Designing a minibinder against an HTH tetR-type domain-containing protein

Target sequence: MALPTINVRRKPRQSRARITQEALIESFVRLLHEHPAHKITIREITDIAGVGLGTFYEYFSKKQDLIALTIYQHVKNNAETLKSYAQSRYDLSTDLSFTDYLAQIIHFQLEQIQSQQFLWAQSFLLERQISSIETYQKSYAMMIQMWQNILKPFIQDNEQLEQISLNVQRICYGFVSQTLLIEPEFKDWKVLENEILQQLSVISDKGGSLS

Starting binder sequence: MRRKAEPIGSKGSVVVYQTDDGEIIVVAHNADNIEKRLKILLKELGLDGPVKSATQELIEFNDERYYVTTIEFENGRKIKLAMTESVREKYQRQ

Modelled complex:
Amino acid sequence: MALPTINVRRKPRQSRARITQEALIESFVRLLHEHPAHKITIREITDIAGVGLGTFYEYFSKKQDLIALTIYQHVKNNAETLKSYAQSRYDLSTDLSFTDYLAQIIHFQLEQIQSQQFLWAQSFLLERQISSIETYQKSYAMMIQMWQNILKPFIQDNEQLEQISLNVQRICYGFVSQTLLIEPEFKDWKVLENEILQQLSVISDKGGSLS
Amino acid sequence: MRRKAEPIGSKGSVVVYQTDDGEIIVVAHNADNIEKRLKILLKELGLDGPVKSATQELIEFNDERYYVTTIEFENGRKIKLAMTESVREKYQRQ
């Protein structure tokens, strides 16, 4: 099934630099499916991206900088997708409890991670091998802010919102990252989901008792 | 007035909703595999079939711009597929 398209002139939305960076990221991700990150050369990345080696060095001083941006963009895309889903669930339902809302969002998040399981497993590994503390802190802060935005309609107290958002992220990240670091080809996603939801049930009870 | 809808199926980031008056609205929350996922979902839900026509419009909802494709099937059924401007831009680059 081919979706129809509207013939509308596209306004420029990205700089030429951003387009080039995205091409380099996409090329790296393609290569990562075939080779370990340490065996991928900058030349291989630029060849696939259709740019010169000098163009890489206009944006990055070393391969690890491209890898860090790749991880950050992957986390950012996931956060944006999850916020979009959460907004739709909130907008299209009139009687969704906090417990059911959170459970649906966790289910959706785990399905997203499962659908890109290899890239998530590589991202968790590369985070530990090469990411700077500053890069890690940026991704962490972005995910906490994402959870705050998602949970804000149900949690009016700002201190509780911050605490609950932090703990939701800690529980999800801890369970998923430890699982995929040990078993990159993990299969028992329903079991993992039930375990995460069980831990989150304490948070859901507290959220439900807040006014 | 806000429309009430319940999810009746999903595949990845593609979610199918049915409104209380029976309309089928699909939301693609990112650009990944929209056509493949939609095809699978429609078949699983018994909503697939020959397409008669499709039209697109741009709608503003909650301060966000959405491209909405209305797909009409030969049997007269209509389905709406919604995505934000940013999702559509990524989709068109594929």

Every structure here is a model, and each stated effect on binding comes from a computed interface score rather than from an experiment.

Problem: The first variant combines Tyr17Glu, in the binder's second strand, with Glu89Gln, in its second helix. How does it compare with the starting design, our initial reference?

Solution: It is inferior by the score, so the reference stands. Tyr17 rests against target Arg89 and Leu92; glutamate still reaches Leu92 and forms a salt bridge with Arg89. Meanwhile, neutralizing binder Glu89 removes its salt bridge to target Arg13, and the glutamine lies against Lys11 instead. Binder Arg3 also gains backbone hydrogen bonds to target Asp91 and Ser93. Losing the ring or the original charge pair may outweigh these gains.

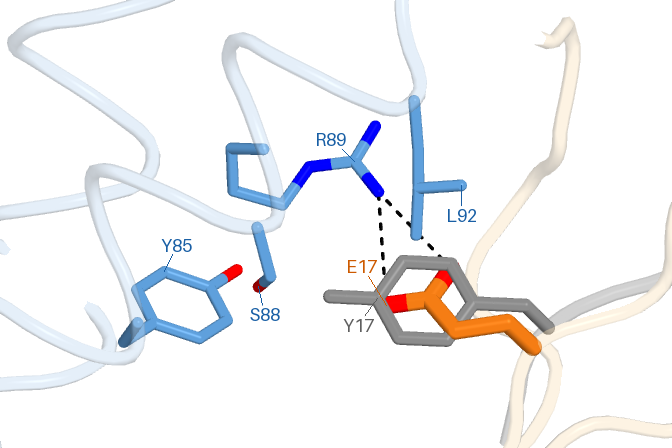
Tyr17Glu beside target Tyr85, Ser88, Arg89 and Leu92, with the old side chain gray, the new one orange and target residues blue. The close-ups each come from a single predicted structure, whose polar contacts are dashed; the description keeps to bonds found in a majority of the models.

Problem: What happens with Val15Trp in the second strand and Gln92His in the second helix?

Solution: Predicted binding is reduced, and neither swap is kept. Tryptophan meets the same target rings as valine, Tyr85 and Phe108, while binder position 92 merely trades a glancing contact with target Thr5 for one with Val8. The binder shifts, losing contacts with target Pro4 and Ile6 and the hydrogen bond from its Asn62 to target Asp91. The bulky indole may force that movement, though the swaps are not tested separately.

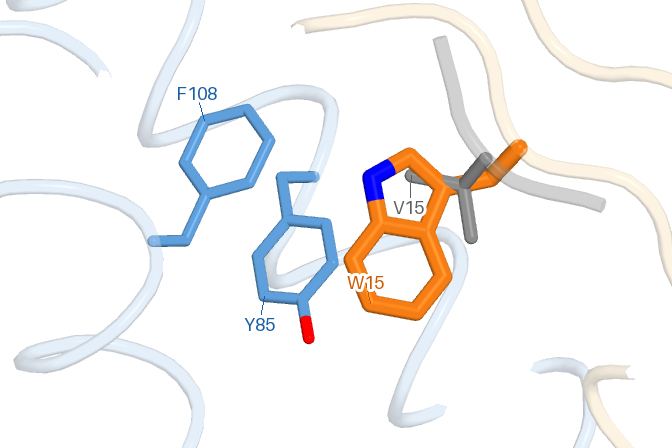
Val15Trp with target Tyr85 and Phe108.

Problem: Ala5Asp puts a negative charge in the binder's first strand. What is the effect?

Solution: The swap is predicted to be harmful and is dropped. Ala5 nestles against target Leu92, and their backbones hydrogen-bond. Aspartate loses both interactions, making a backbone hydrogen bond to target Arg89 instead. A carboxylate is probably a poor neighbor for the nonpolar leucine.

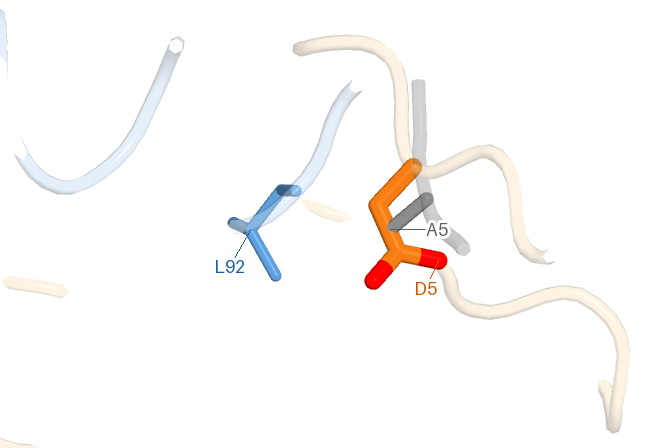
Ala5Asp with target Leu92.

Problem: How does the binder fare with Pro7Gln in the first strand and Arg88Tyr in the second helix?

Solution: This variant is superior by the score and becomes the reference. Proline leans on target Arg89, whereas glutamine's amide hydrogen-bonds to target Tyr85. Binder position 88 stays peripheral, grazing target Thr5 and Ile6 as arginine, and Ile6 and Val8 as tyrosine. Contacts with target Pro4 and Leu3, from binder Thr69 and Tyr91, disappear. The new hydrogen bond is a plausible explanation, but neither swap can take sole credit.

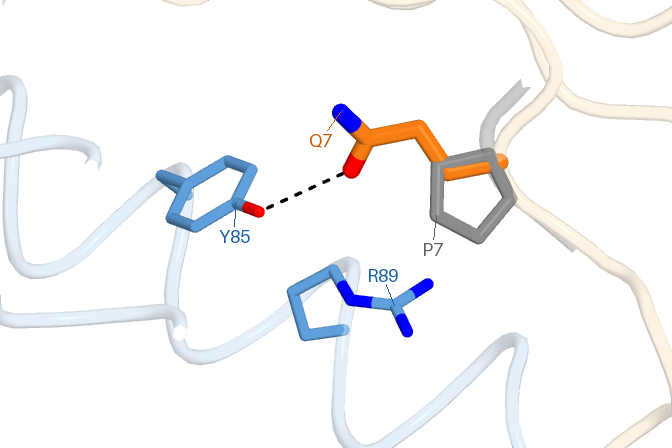
Pro7Gln with target Tyr85 and Arg89.

Problem: Ile34Val trims a methyl group from the binder's first helix. Does that matter?

Solution: Predicted binding is essentially unchanged, and Ile34 stays. Either side chain only brushes target Leu3, so there is probably little to lose. An added contact between binder Leu38 and target Met1 brings no evident benefit.

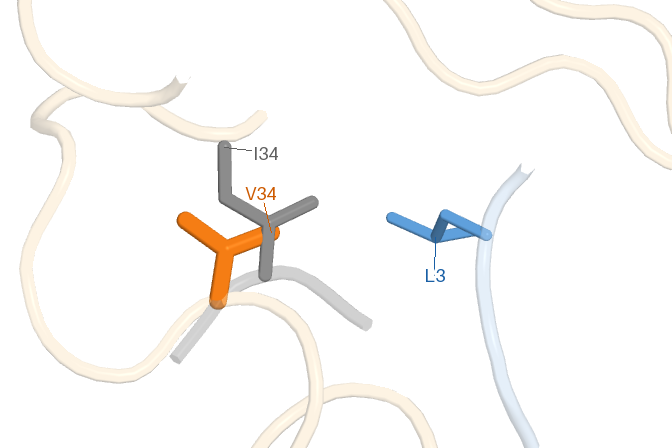
Ile34Val with target Leu3.

Problem: What follows when Tyr17Phe removes the hydroxyl from this second-strand ring?

Solution: The swap is predicted to be harmless but no real help, so the reference keeps tyrosine. Phenylalanine preserves the contacts with target Arg89 and Leu92 and also meets Ser88. Taken with the glutamate variant, this suggests that the ring matters more than the hydroxyl in this design.

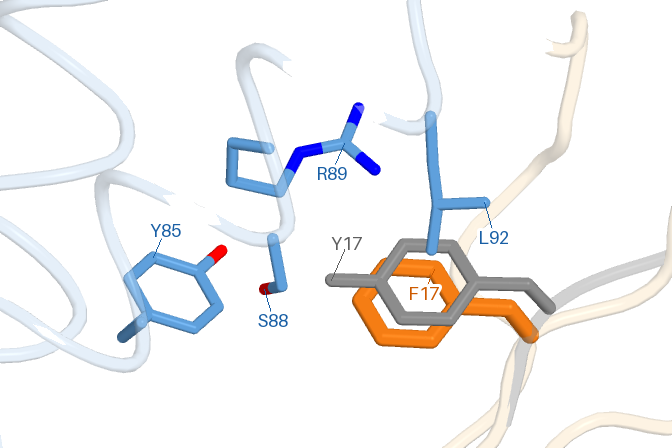
Tyr17Phe with target Tyr85, Ser88, Arg89 and Leu92.

Problem: Consider His29Ile, in the loop after the binder's third strand, together with Glu35Arg in the first helix. Where does this variant land?

Solution: It is far inferior by the score and is discarded. His29 sits against target Ser84 and Tyr85, hydrogen-bonding to Ser84 and to the backbone of Tyr85. Isoleucine touches both, plus Thr81, but its hydrocarbon side chain cannot form those bonds. At binder position 35, arginine gives up glutamate's contact with target Leu3 and finds no lasting partner. The missing histidine bonds are a likely cause, although the charge reversal may contribute.

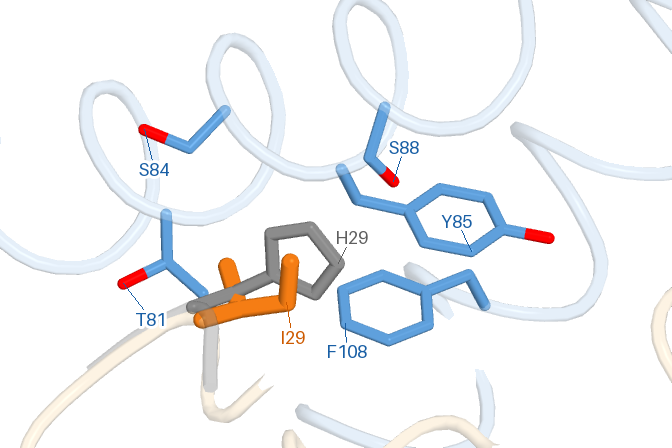
His29Ile with target Thr81, Ser84, Tyr85, Ser88 and Phe108.

Problem: Phe61His exchanges one ring for another in the binder's fourth strand. What is the result?

Solution: Predicted binding is improved, and His61 joins the reference. Phenylalanine simply lies against target Asp91, while histidine hydrogen-bonds to it. A ring that can donate a hydrogen bond seems better matched to this acidic residue. Binder Arg2 also picks up a hydrogen bond to target Tyr90.

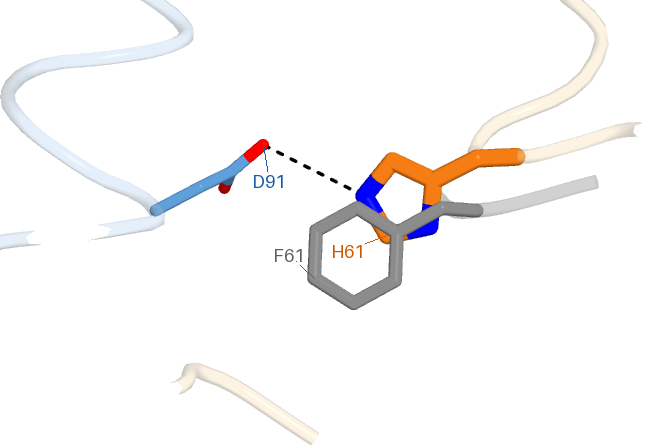
Phe61His with target Asp91.

Problem: What does Glu85Trp do in the binder's second helix?

Solution: By the score it is inferior, so Glu85 remains. The glutamate has no persistent target contact, and tryptophan only skims target Lys11. Elsewhere, binder Arg93 gains a salt bridge to target Glu22, but binder His61 loses its hydrogen bond to Asp91. That loss may explain the decline, since the large ring offers little in return.

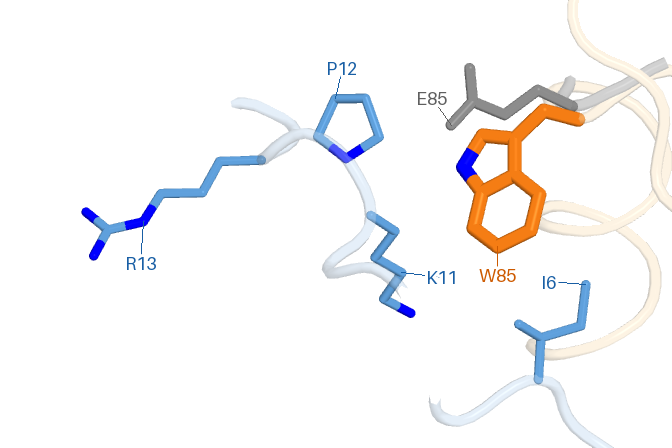
Glu85Trp with target Ile6, Lys11, Pro12 and Arg13.

Problem: Val27Phe enlarges a side chain in the binder's third strand. How does the design respond?

Solution: The swap is predicted to be helpful and is carried forward. Valine hardly reaches target Ser88, but phenylalanine settles against both Ser88 and Leu92, apparently filling spare room beside the leucine. Binder Tyr17 now hydrogen-bonds to Ser88, and the salt bridge from binder Arg93 to target Glu22 appears here too.

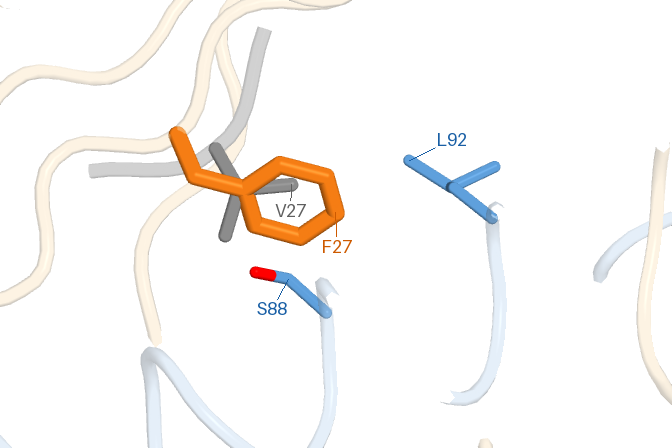
Val27Phe with target Ser88 and Leu92.

Problem: Gln7Asn keeps the amide in the first strand but shortens its reach. What comes of that?

Solution: Predicted binding is reduced, so glutamine is retained. Its hydrogen bond to target Tyr85 is lost, and asparagine makes only faint contact with target Arg89. Binder Arg65 also ends up near target Lys11, a like charge. The shorter chain probably cannot span the gap to the tyrosine, which supports a real role for Gln7.

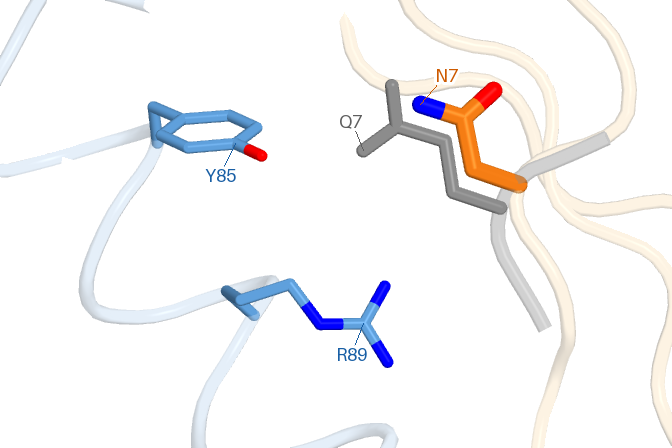
Gln7Asn with target Tyr85 and Arg89.

Problem: What is the effect of Asp32Asn, which removes a charge from the loop before the binder's first helix?

Solution: The variant is about level by the score, and the reference is unchanged. Neither side chain holds a contact with the target, so this charge appears to matter little at the interface.

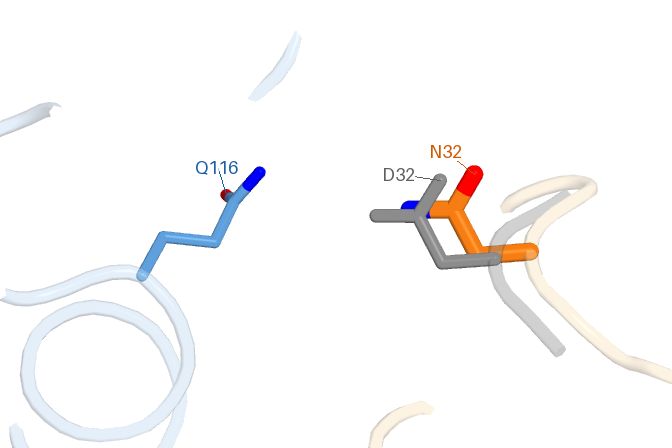
Asp32Asn with target Gln116.

Problem: How does Lys4Arg, in the binder's N-terminal loop, fare alongside Tyr67Arg in the fifth strand?

Solution: The pair is predicted to be neutral and is not adopted. Lys4 lightly touches target Leu92 and Thr94, whereas arginine lies along Thr94, hydrogen-bonds to it and forms a salt bridge with Asp95. Binder position 67 has no stable contact either way, and binder Glu35 regains its contact with target Leu3. The contacts do not explain why these additions yield no gain.

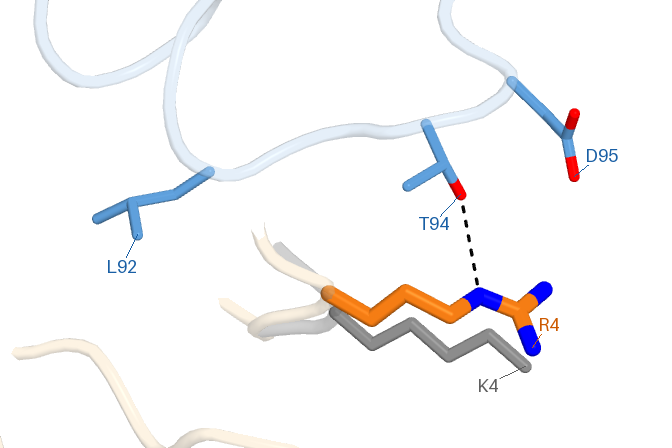
Lys4Arg with target Leu92, Thr94 and Asp95.

Problem: Ala5Tyr places an aromatic ring in the first strand. What is the outcome?

Solution: Predicted binding is sharply reduced, and alanine stays. Tyrosine keeps both the contact and the backbone hydrogen bonding with target Leu92, but its neighbors suffer. Binder Arg2 loses its hydrogen bond to the backbone of target Ser93, and binder Arg3 loses its backbone pairing with Asp91 and Ser93. The ring may pry this segment away. Since aspartate also fares poorly, the position seems to favor a small, nonpolar residue.

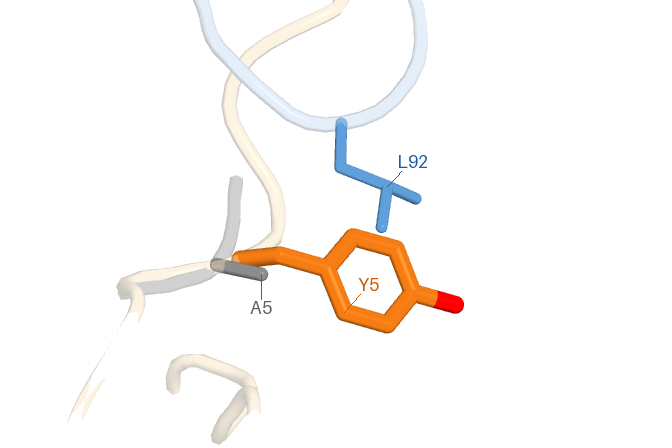
Ala5Tyr with target Leu92.

Problem: What about Lys4Leu in the N-terminal loop, combined with Tyr67Trp in the fifth strand?

Solution: Together they are predicted to be harmful, and both are rejected. Leucine rests more fully on target Thr94 than lysine does, and tryptophan grazes target Asn7 where tyrosine has no regular partner. Binder Asn62 recovers a hydrogen bond to target Asp91. However, binder Arg2 leaves target Tyr90, and Arg3 again loses its backbone bonds to Asp91 and Ser93. A loosened N-terminus is a plausible cause, though either swap could be responsible.

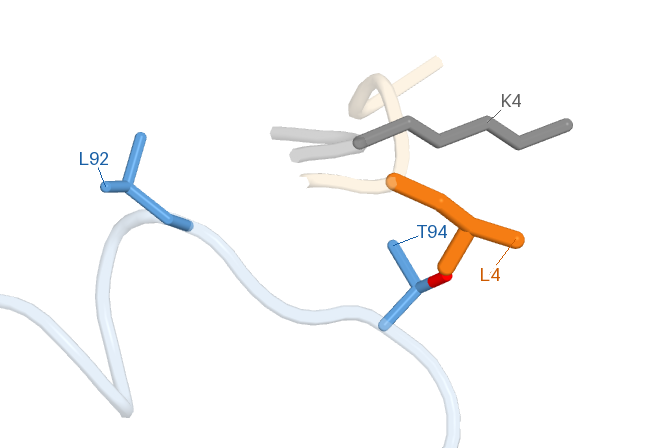
Lys4Leu with target Leu92 and Thr94.

The best design carries Pro7Gln, Val27Phe, Phe61His and Arg88Tyr. It is far superior to the start by the score, and its interface is predicted with confidence.

Final binder sequence: MRRKAEQIGSKGSVVVYQTDDGEIIVFAHNADNIEKRLKILLKELGLDGPVKSATQELIEHNDERYYVTTIEFENGRKIKLAMTESVYEKYQRQ

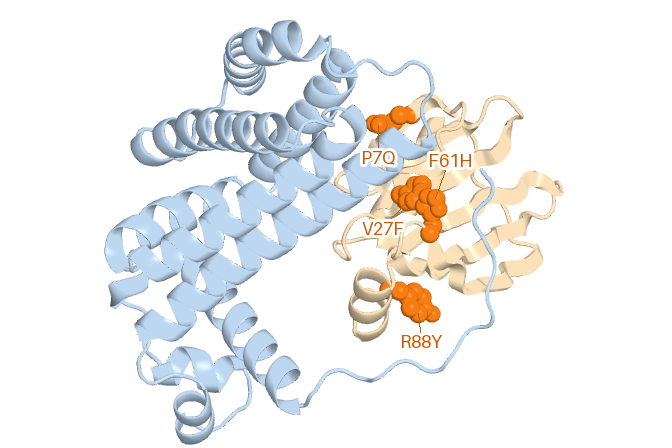
The whole final complex, with the target pale blue, the binder pale orange and side chains that differ from the start as orange spheres.

The predictions favor a binder centered on the target's helix and loop from Thr81 to Ser93. Binder Arg3 and Ala5 pair their backbones with target residues 91 to 93, and position 5 does best small and nonpolar. Aromatic rings at binder positions 17 and 27 cover target Ser88 and Leu92, with compact Val15 beside Tyr85.

The favored polar residues have the reach and chemistry for specific target partners: binder Gln7 for Tyr85, His29 for Ser84, Ser88 and the Tyr85 backbone, Asn30 for Thr81, and His61 for Asp91. At the edges, the backbone of binder Gly12 bonds to target Gln112, and binder Arg93 pairs with Glu22.

The predictions argue against bulk or negative charge at binder position 5, a shorter amide at 7 and tryptophan at 85. Less certainly, because these swaps come in pairs, they disfavor tryptophan at 15, glutamate at 17 and isoleucine at 29. Added bulk is favored where it fills room on the target without disturbing the surrounding hydrogen bonds.